A nanobody against a bacterial phosphohydrolase, mutant by mutant

The target is 3'(2'),5-bisphosphonucleoside 3'(2')-phosphohydrolase from Bacteria, possibly a single domain of it, and the binder is a nanobody.

Target sequence: MNTYLFDLFHVCLDAGKEIMNVYQQDFEVELKKDNSPLTIADTRAHHVIANGLKKIDSAIPVLSEEGTEISYQERKEWQQFWLVDPLDGTKEFVKKNGEFTVNIALIKGGKYPALGVIYAPPAMDTF
Starting nanobody: QVQLVESGGGLVQAGDSLRLSCAASGRTSSSYIMGWFRQALGKEREFVAVITSSRGRTYYTDSVKGRFTISRDNAKNTVYLQMNSLKPEDTAVYYCARGDEYGGIFAYSEDEMDYWGQGTQVTVSS

Computed backbone of the complex, before any changes:
Amino acid sequence: MNTYLFDLFHVCLDAGKEIMNVYQQDFEVELKKDNSPLTIADTRAHHVIANGLKKIDSAIPVLSEEGTEISYQERKEWQQFWLVDPLDGTKEFVKKNGEFTVNIALIKGGKYPALGVIYAPPAMDTF
Amino acid sequence: QVQLVESGGGLVQAGDSLRLSCAASGRTSSSYIMGWFRQALGKEREFVAVITSSRGRTYYTDSVKGRFTISRDNAKNTVYLQMNSLKPEDTAVYYCARGDEYGGIFAYSEDEMDYWGQGTQVTVSS
Repeated sequence: MNTYLFDLFHVCLDAGKEIMNVYQQDFEVELKKDNSPLTIADTRAHHVIANGLKKIDSAIPVLSEEGTEISYQERKEWQQFWLVDPLDGTKEFVKKNGEFTVNIALIKGGKYPALGVIYAPPAMDTF
Repeated sequence: QVQLVESGGGLVQAGDSLRLSCAASGRTSSSYIMGWFRQALGKEREFVAVITSSRGRTYYTDSVKGRFTISRDNAKNTVYLQMNSLKPEDTAVYYCARGDEYGGIFAYSEDEMDYWGQGTQVTVSS
């Protein structure tokens, strides 16, 4: 069993708490440049995950959908990195249909997922 | 005590389509992640696609996005991989894999999968 897996469980649970706090309220929806939706849940989950992953190992860089863009020239030197989607299915989140997840993967060799997790926080409409 | 049996592999030409099937039998849980890995000759086995039992969430490796679609049929305990626009670099043995849920979390990496099929060969000629 990968030692990071237990630490990832805690990161996922913490992110899930932030997501569900927003989910249970009226929240604003913004549009990104590609017309995909963004909410405060995406942003809060991103910060919880990024901070949690740095506590696991501060030497492993984090590439997050909601984080600062990082050029390929910088990324190509990474032997491993975390790939994060803090709220996959923001459209489903906005619709309140319970069909959203947190996705985190440890990528090695620029392509190979050494560990990947998908976390579905409990949603009232589906549980 | 889960058994996975792949089918649907074969020899096709570039641009063709194939549909792989993976039937699960035995003591199957209602909460799982299933998917496909592939291994080309002389290479390490690599992730292709996964689908979760709950909500049908899917993930694909970048090289197959837009060409491959993973789906499931709960009544048949079967997961499918529809492979369109096949390329010679898709040539590999395709393995079905299944993993259990851990407290709402699905892990999907080679080391974390609990069950594996024996594989089915897909060969794409140019």

Every structure and every binding effect described here is computed, and none has been measured in a laboratory. Residues are numbered sequentially along each chain as shown, not by an antibody scheme.

The starting nanobody is the first working design, and each mutant is built on the working design of its moment. The first mutant pairs two swaps, I33T in CDR1 and S109V in CDR3. I33 makes only marginal contact with the target's I118, while the S109 side chain H-bonds to the backbone of A114 and packs against L115. Bearing the I33T + S109V substitutions, the binder is predicted to bind the target much less strongly, so the working design is unchanged. The model finds no settled placement for either new residue. One likely factor is that valine cannot form the serine's H-bond, though the pair doesn't show which swap matters more.

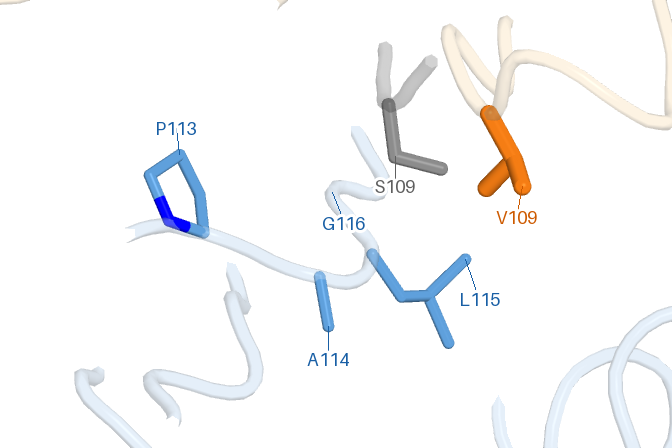
Close-up of S109V, with the old side chain gray, the new one orange, and target residues P113, A114, L115 and G116 blue. Dashes in these pictures mark polar contacts in a single prediction; the text goes by what most predictions agree on, which may be fewer bonds.

The next mutant joins F106D and Y108K, both in CDR3. F106 forms a backbone-to-backbone H-bond with the target's I118. Y108 forms another with G116, and its ring lies against G116, V117 and I118. What the F106D + Y108K variant does to predicted binding, relative to the working design, is reduce it by a large margin, and the swaps are dropped. The modelled complex is no longer well defined. Putting two charged side chains beside the greasy V117 and I118 is a plausible cause, but the two effects can't be separated.

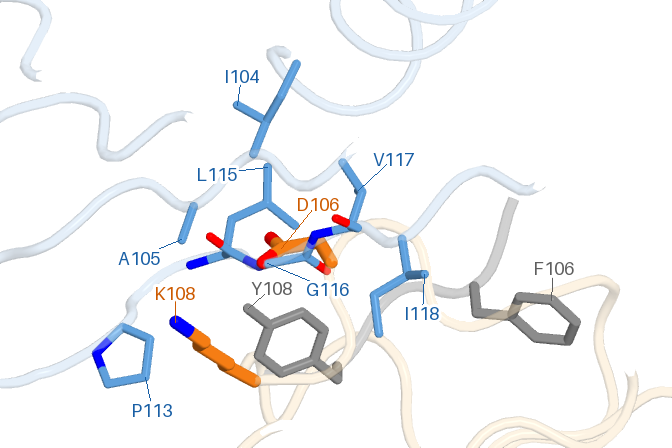
Close-up of F106D and Y108K, laid onto the earlier design's pose, with target residues I104, A105, P113, L115, G116, V117 and I118.

S109Q now tests position 109 alone. As before, S109 offers a side-chain H-bond to the backbone of A114 and packing on L115. In this model, S109Q appears to leave the binder far worse at binding the target, and S109 stays. No reliable contacts can be read for Q109. Glutamine is polar and can still H-bond, so its greater size is the likelier problem at a spot occupied by a small side chain.

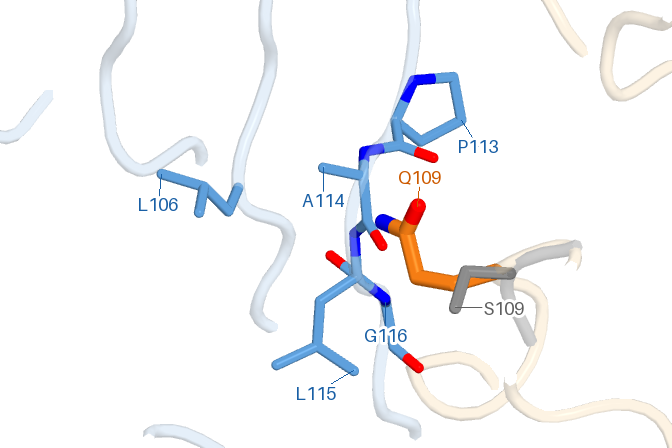
Close-up of S109Q, laid onto the earlier design's pose, with target residues L106, P113, A114, L115 and G116.

Y108I is also a single swap. It replaces the CDR3 tyrosine that packs on the target's G116, V117 and I118 and shares a backbone H-bond with G116. The Y108I variant's affinity for the target is estimated to be lower than that of the working design, which keeps its tyrosine. I108 retains the backbone H-bond but packs only on G116, and elsewhere the binder's R55 loses its packing on E99. Isoleucine is greasy but smaller than tyrosine and has no aromatic ring, which probably explains the thinner contact.

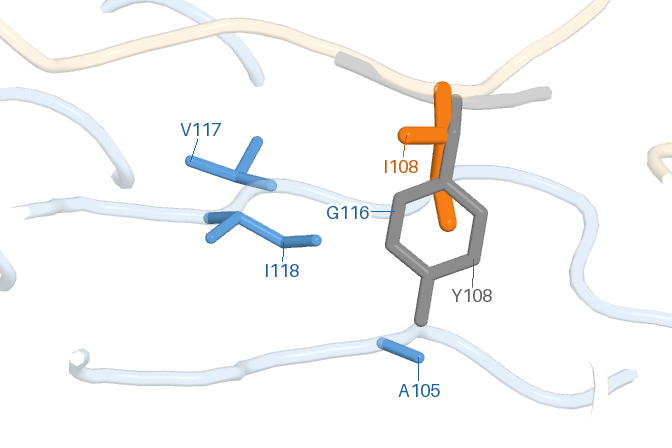
Close-up of Y108I, with target residues A105, G116, V117 and I118.

The following mutant combines two CDR3 swaps, Y102F and Y108H. Y102 packs on the target's F9, and Y108 has the contacts just described. Bearing the Y102F + Y108H substitutions, the binder is predicted to bind the target much less strongly, and neither swap is kept. The computed pose is too uncertain to assign new contacts. Histidine has a ring, but a smaller and more polar one than tyrosine, which may suit the greasy surface poorly. The contribution of Y102F remains unknown.

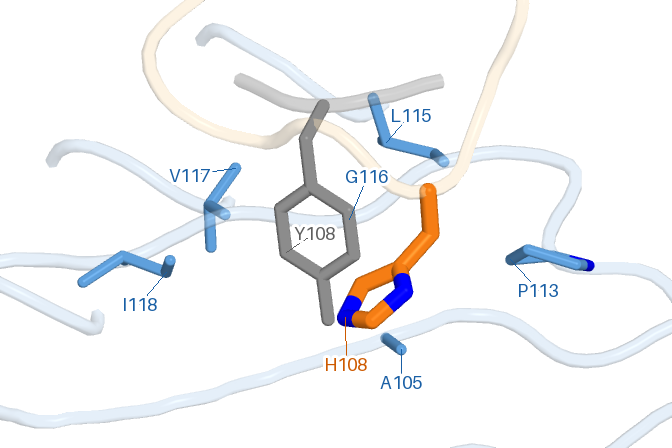
Close-up of Y108H, laid onto the earlier design's pose, with target residues A105, P113, L115, G116, V117 and I118.

T52M, in CDR2, comes together with F106Y, in CDR3. T52 scarcely reaches the target's I118, and F106 holds its backbone H-bond with that same residue. What the T52M + F106Y variant does to predicted binding, relative to the working design, is improve it, so both swaps are carried forward. M52 now packs on T101 and I118, while Y106 keeps the backbone H-bond. Elsewhere, R55 gains packing on A120, R57 a salt bridge with E92, and the T61 side chain an H-bond to the backbone of K111. Methionine's longer, greasy side chain likely accounts for the new packing at position 52, but the gain belongs to the pair.

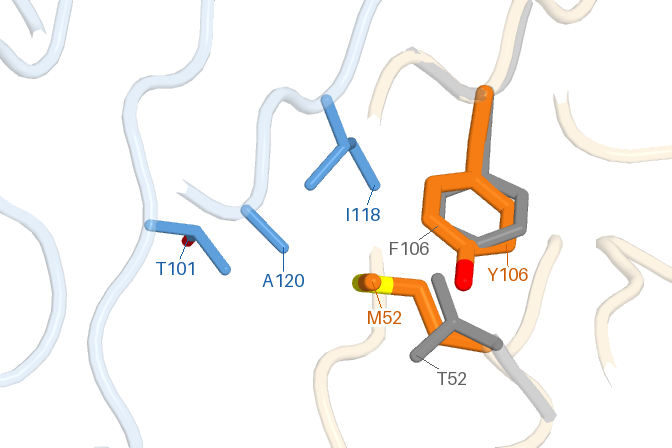
Close-up of T52M and F106Y, with target residues T101, I118 and A120.

Built on that new working design, the next mutant carries Y102H and G104T in CDR3. Y102 now only grazes the target's F9, and G104 makes a backbone-to-backbone H-bond with A120. In this model, Y102H + G104T appears to leave the binder far worse at binding the target, and both original residues remain. The predicted interface loses its definition. Threonine adds a side chain where glycine has none, which could disturb the close backbone pairing, although Y102H may share the blame.

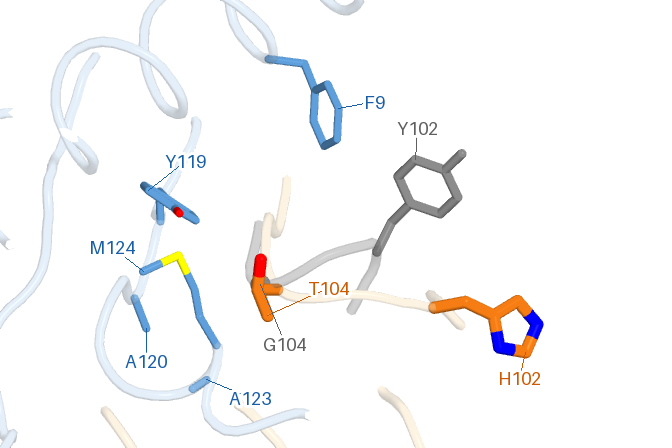
Close-up of Y102H and G104T, with target residues F9, Y119, A120, A123 and M124.

Y102W and Y108M arrive together, again in CDR3. Y102 still has only its slight contact with F9. Y108 packs on the target's P113, G116, V117 and I118, and keeps its backbone H-bond with G116. The Y102W + Y108M variant's affinity for the target is estimated to be far lower than that of the working design, which stands. Neither new side chain settles into a dependable position. Methionine is greasy but not aromatic, so the lost ring at 108 may matter, though the larger tryptophan at 102 is not ruled out.

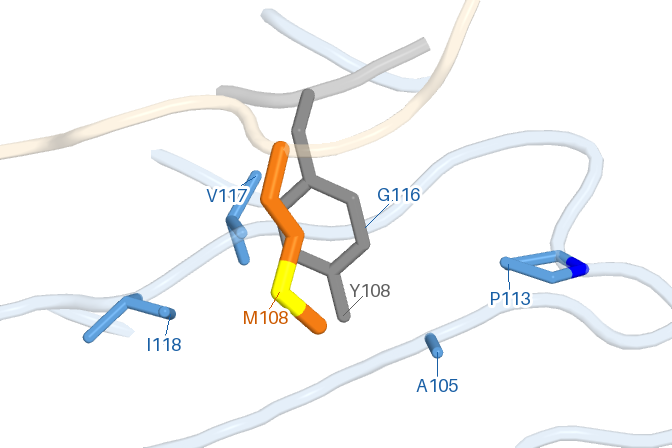
Close-up of Y108M, with target residues A105, P113, G116, V117 and I118.

The next pair is R55Y in CDR2 and I105R in CDR3. The R55 side chain H-bonds to the backbone of the target's G98, F100 and P121 and packs on E99 and A120. I105 packs on F9, V117 and Y119. Bearing the R55Y + I105R substitutions, the binder is predicted to bind the target much less strongly, and it is set aside. No trustworthy arrangement emerges. Tyrosine lacks arginine's charge and much of its capacity for H-bonds, while arginine at 105 would bring charge to a greasy patch. Either could be responsible.

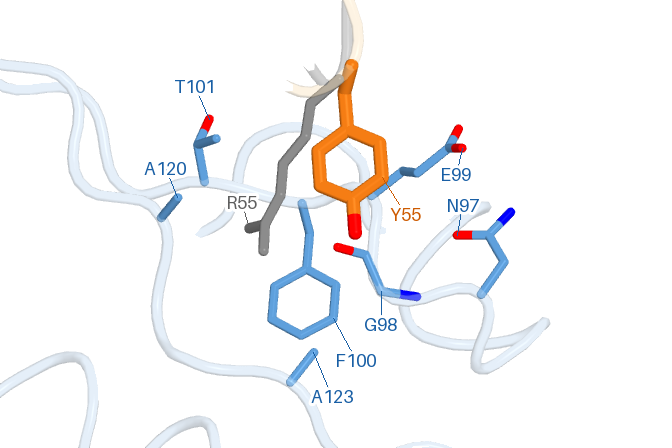
Close-up of R55Y, laid onto the earlier design's pose, with target residues N97, G98, E99, F100, T101, A120 and A123.

Y108Q returns to position 108 alone, where the tyrosine packs on the target's P113, G116, V117 and I118 and its backbone bonds to G116. What the Y108Q variant does to predicted binding, relative to the working design, is reduce it greatly, so Y108 remains. The model can't place the glutamine with confidence. Glutamine is polar and has no ring, a likely mismatch for this largely greasy surface.

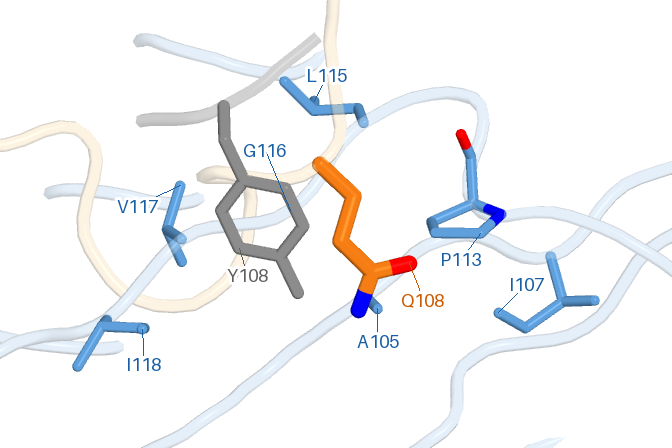
Close-up of Y108Q, laid onto the earlier design's pose, with target residues A105, I107, P113, L115, G116, V117 and I118.

Y59E in CDR2 is joined by Y106R in CDR3. In the working design, Y59 has no lasting contact with the target, although in the starting nanobody it H-bonds to D88 and N103. Y106 keeps its backbone H-bond with I118. In this model, Y59E + Y106R appears to leave the binder far worse at binding the target, and neither swap is adopted. The binding pose becomes unclear. A glutamate at 59 could be repelled by the nearby acidic D88, but the effect of Y106R can't be told apart from it.

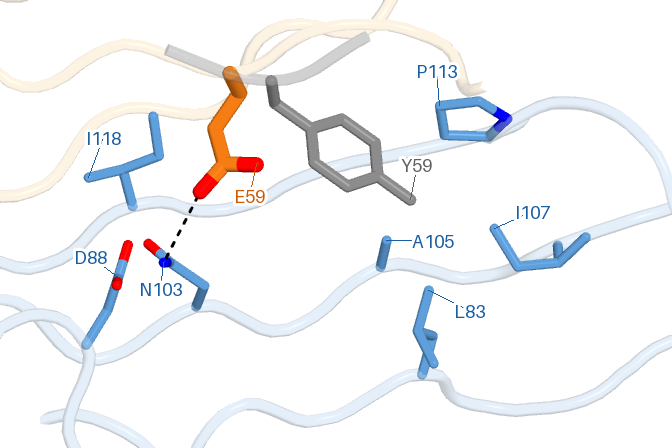
Close-up of Y59E, with target residues L83, D88, N103, A105, I107, P113 and I118.

E112W is a single swap near the end of CDR3. The E112 side chain H-bonds to the backbone of the target's N2 and packs on L5. The E112W variant's affinity for the target is estimated to be lower than that of the working design, which retains the glutamate. W112 still packs on L5, but the H-bond to N2 is gone. Also missing are M52's packing on T101, R55's packing on A120 and R57's salt bridge with E92. The bulky tryptophan probably cannot make up for the lost polar contact.

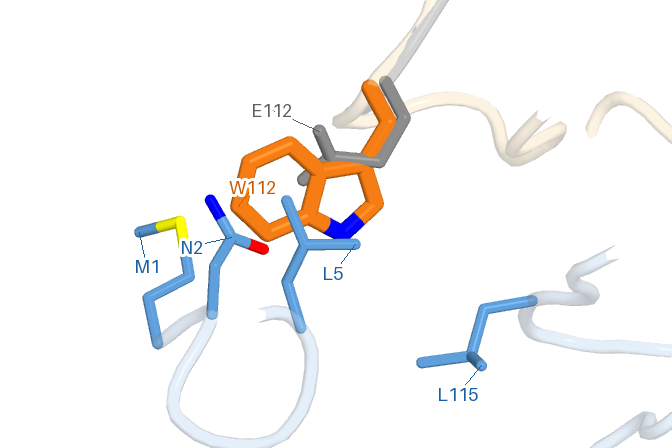
Close-up of E112W, with target residues M1, N2, L5 and L115.

Y108F removes only a hydroxyl group from the tyrosine, which packs on the target's P113, G116, V117 and I118 and shares the backbone H-bond with G116. Bearing the Y108F substitution, the binder is predicted to bind the target more strongly, and F108 enters the working design. It keeps the backbone H-bond and the packing on G116, V117 and I118, but not on P113. Y59 now packs on A105, and Y106 on I118. Phenylalanine preserves the aromatic ring and is greasier, which likely suits this surface.

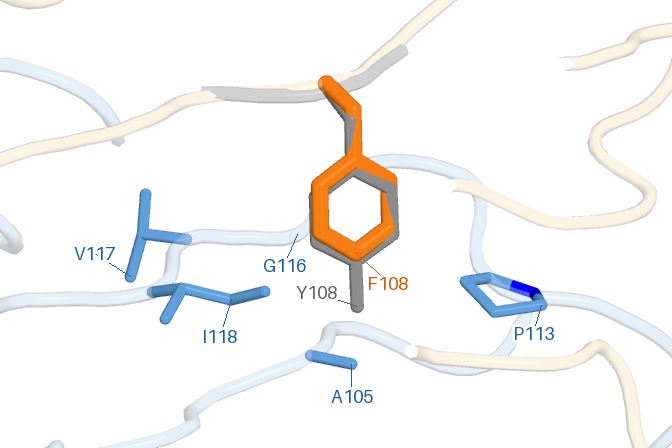
Close-up of Y108F, with target residues A105, P113, G116, V117 and I118.

M52I in CDR2 is paired with Y102I in CDR3. M52 packs on the target's T101 and I118, whereas Y102 has no steady contact. What the M52I + Y102I variant does to predicted binding, relative to the working design, is improve it, and both swaps are carried forward. I52 packs on I118 alone, and I102 still touches nothing consistently. The contacts therefore don't explain the gain, nor do they show which swap provides it.

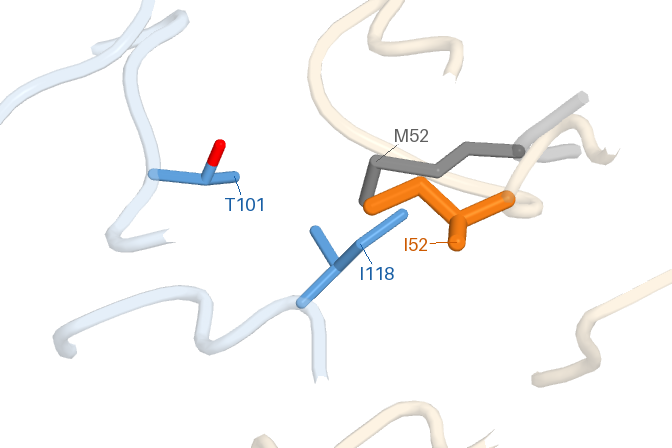
Close-up of M52I, with target residues T101 and I118.

I52V and R55K are both in CDR2. I52 packs on the target's I118, and the R55 side chain H-bonds to the backbone of G98, F100 and P121 while packing on E99 and A120. In this model, I52V + R55K appears to leave the binder worse at binding the target, so I52 and R55 stay. V52 still packs on I118, but K55 keeps only its packing on E99. Also lost are E44's salt bridge with K108, R57's packing on T101 and Y59's packing on N103. Lysine keeps the positive charge but has fewer groups for H-bonding than arginine, a probable factor, though I52V may contribute.

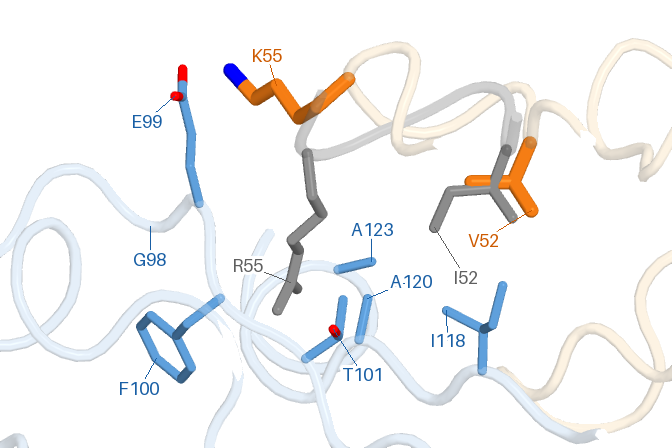
Close-up of I52V and R55K, with target residues G98, E99, F100, T101, I118, A120 and A123.

The best design overall is the one that carries T52I, Y102I, F106Y and Y108F relative to the starting nanobody. It is predicted to bind far more strongly than that starting point.

Final nanobody: QVQLVESGGGLVQAGDSLRLSCAASGRTSSSYIMGWFRQALGKEREFVAVIISSRGRTYYTDSVKGRFTISRDNAKNTVYLQMNSLKPEDTAVYYCARGDEIGGIYAFSEDEMDYWGQGTQVTVSS

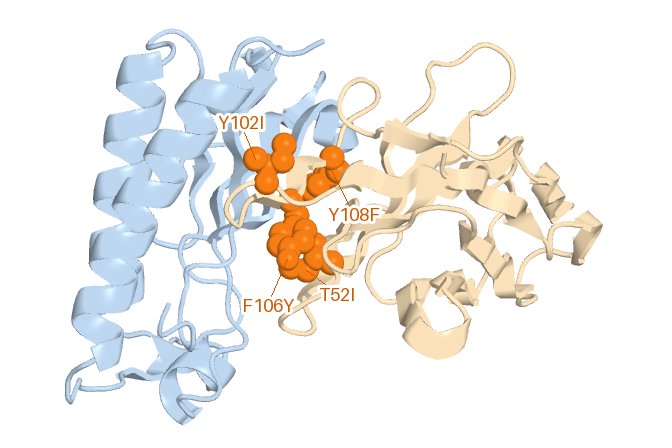
The whole final complex, with the target pale blue, the binder pale orange, and the side chains that differ from the start shown as orange spheres.

What does this target want from a binder? The predictions favor a greasy, aromatic side chain at position 108, against the target's G116 and I118. Phenylalanine does best there, ahead of tyrosine. Isoleucine alone is worse and glutamine alone far worse, while lysine, histidine and methionine appear only in pairs that fail.

Position 109 favors a small serine, since glutamine alone is heavily penalized. Valine also fails, but only alongside I33T. At 112, glutamate is preferred to tryptophan, so bulk is no substitute for its polar side chain.

In CDR2, position 52 seems to favor a greasy side chain that reaches I118. Methionine and isoleucine both arrive in improved pairs, so their own shares are uncertain, as is valine's in a weaker one. Arginine looks best at 55, where it H-bonds to the backbone of G98, F100 and P121, although tyrosine and lysine were tried there only with other swaps. R57, never varied, forms salt bridges with the target's D88 and E92 and is sensibly kept.

The rest of CDR3 calls for more caution. Greasy I105 fits against F9, V117 and Y119, and G104 and Y106 pair with the target through their backbones. Arginine at 105, threonine at 104, and aspartate or arginine at 106 all occur in failed pairs, so avoiding them is prudent rather than proven. The same holds for glutamate at 59, close to the acidic D88. Position 102 teaches little, because its isoleucine came with another swap and makes no steady contact.

Overall, the predictions favor greasy side chains along the target's V117 to Y119 stretch, positive charge facing D88 and E92, and an intact backbone pairing in CDR3. They disfavor charge or extra bulk pushed into those close contacts.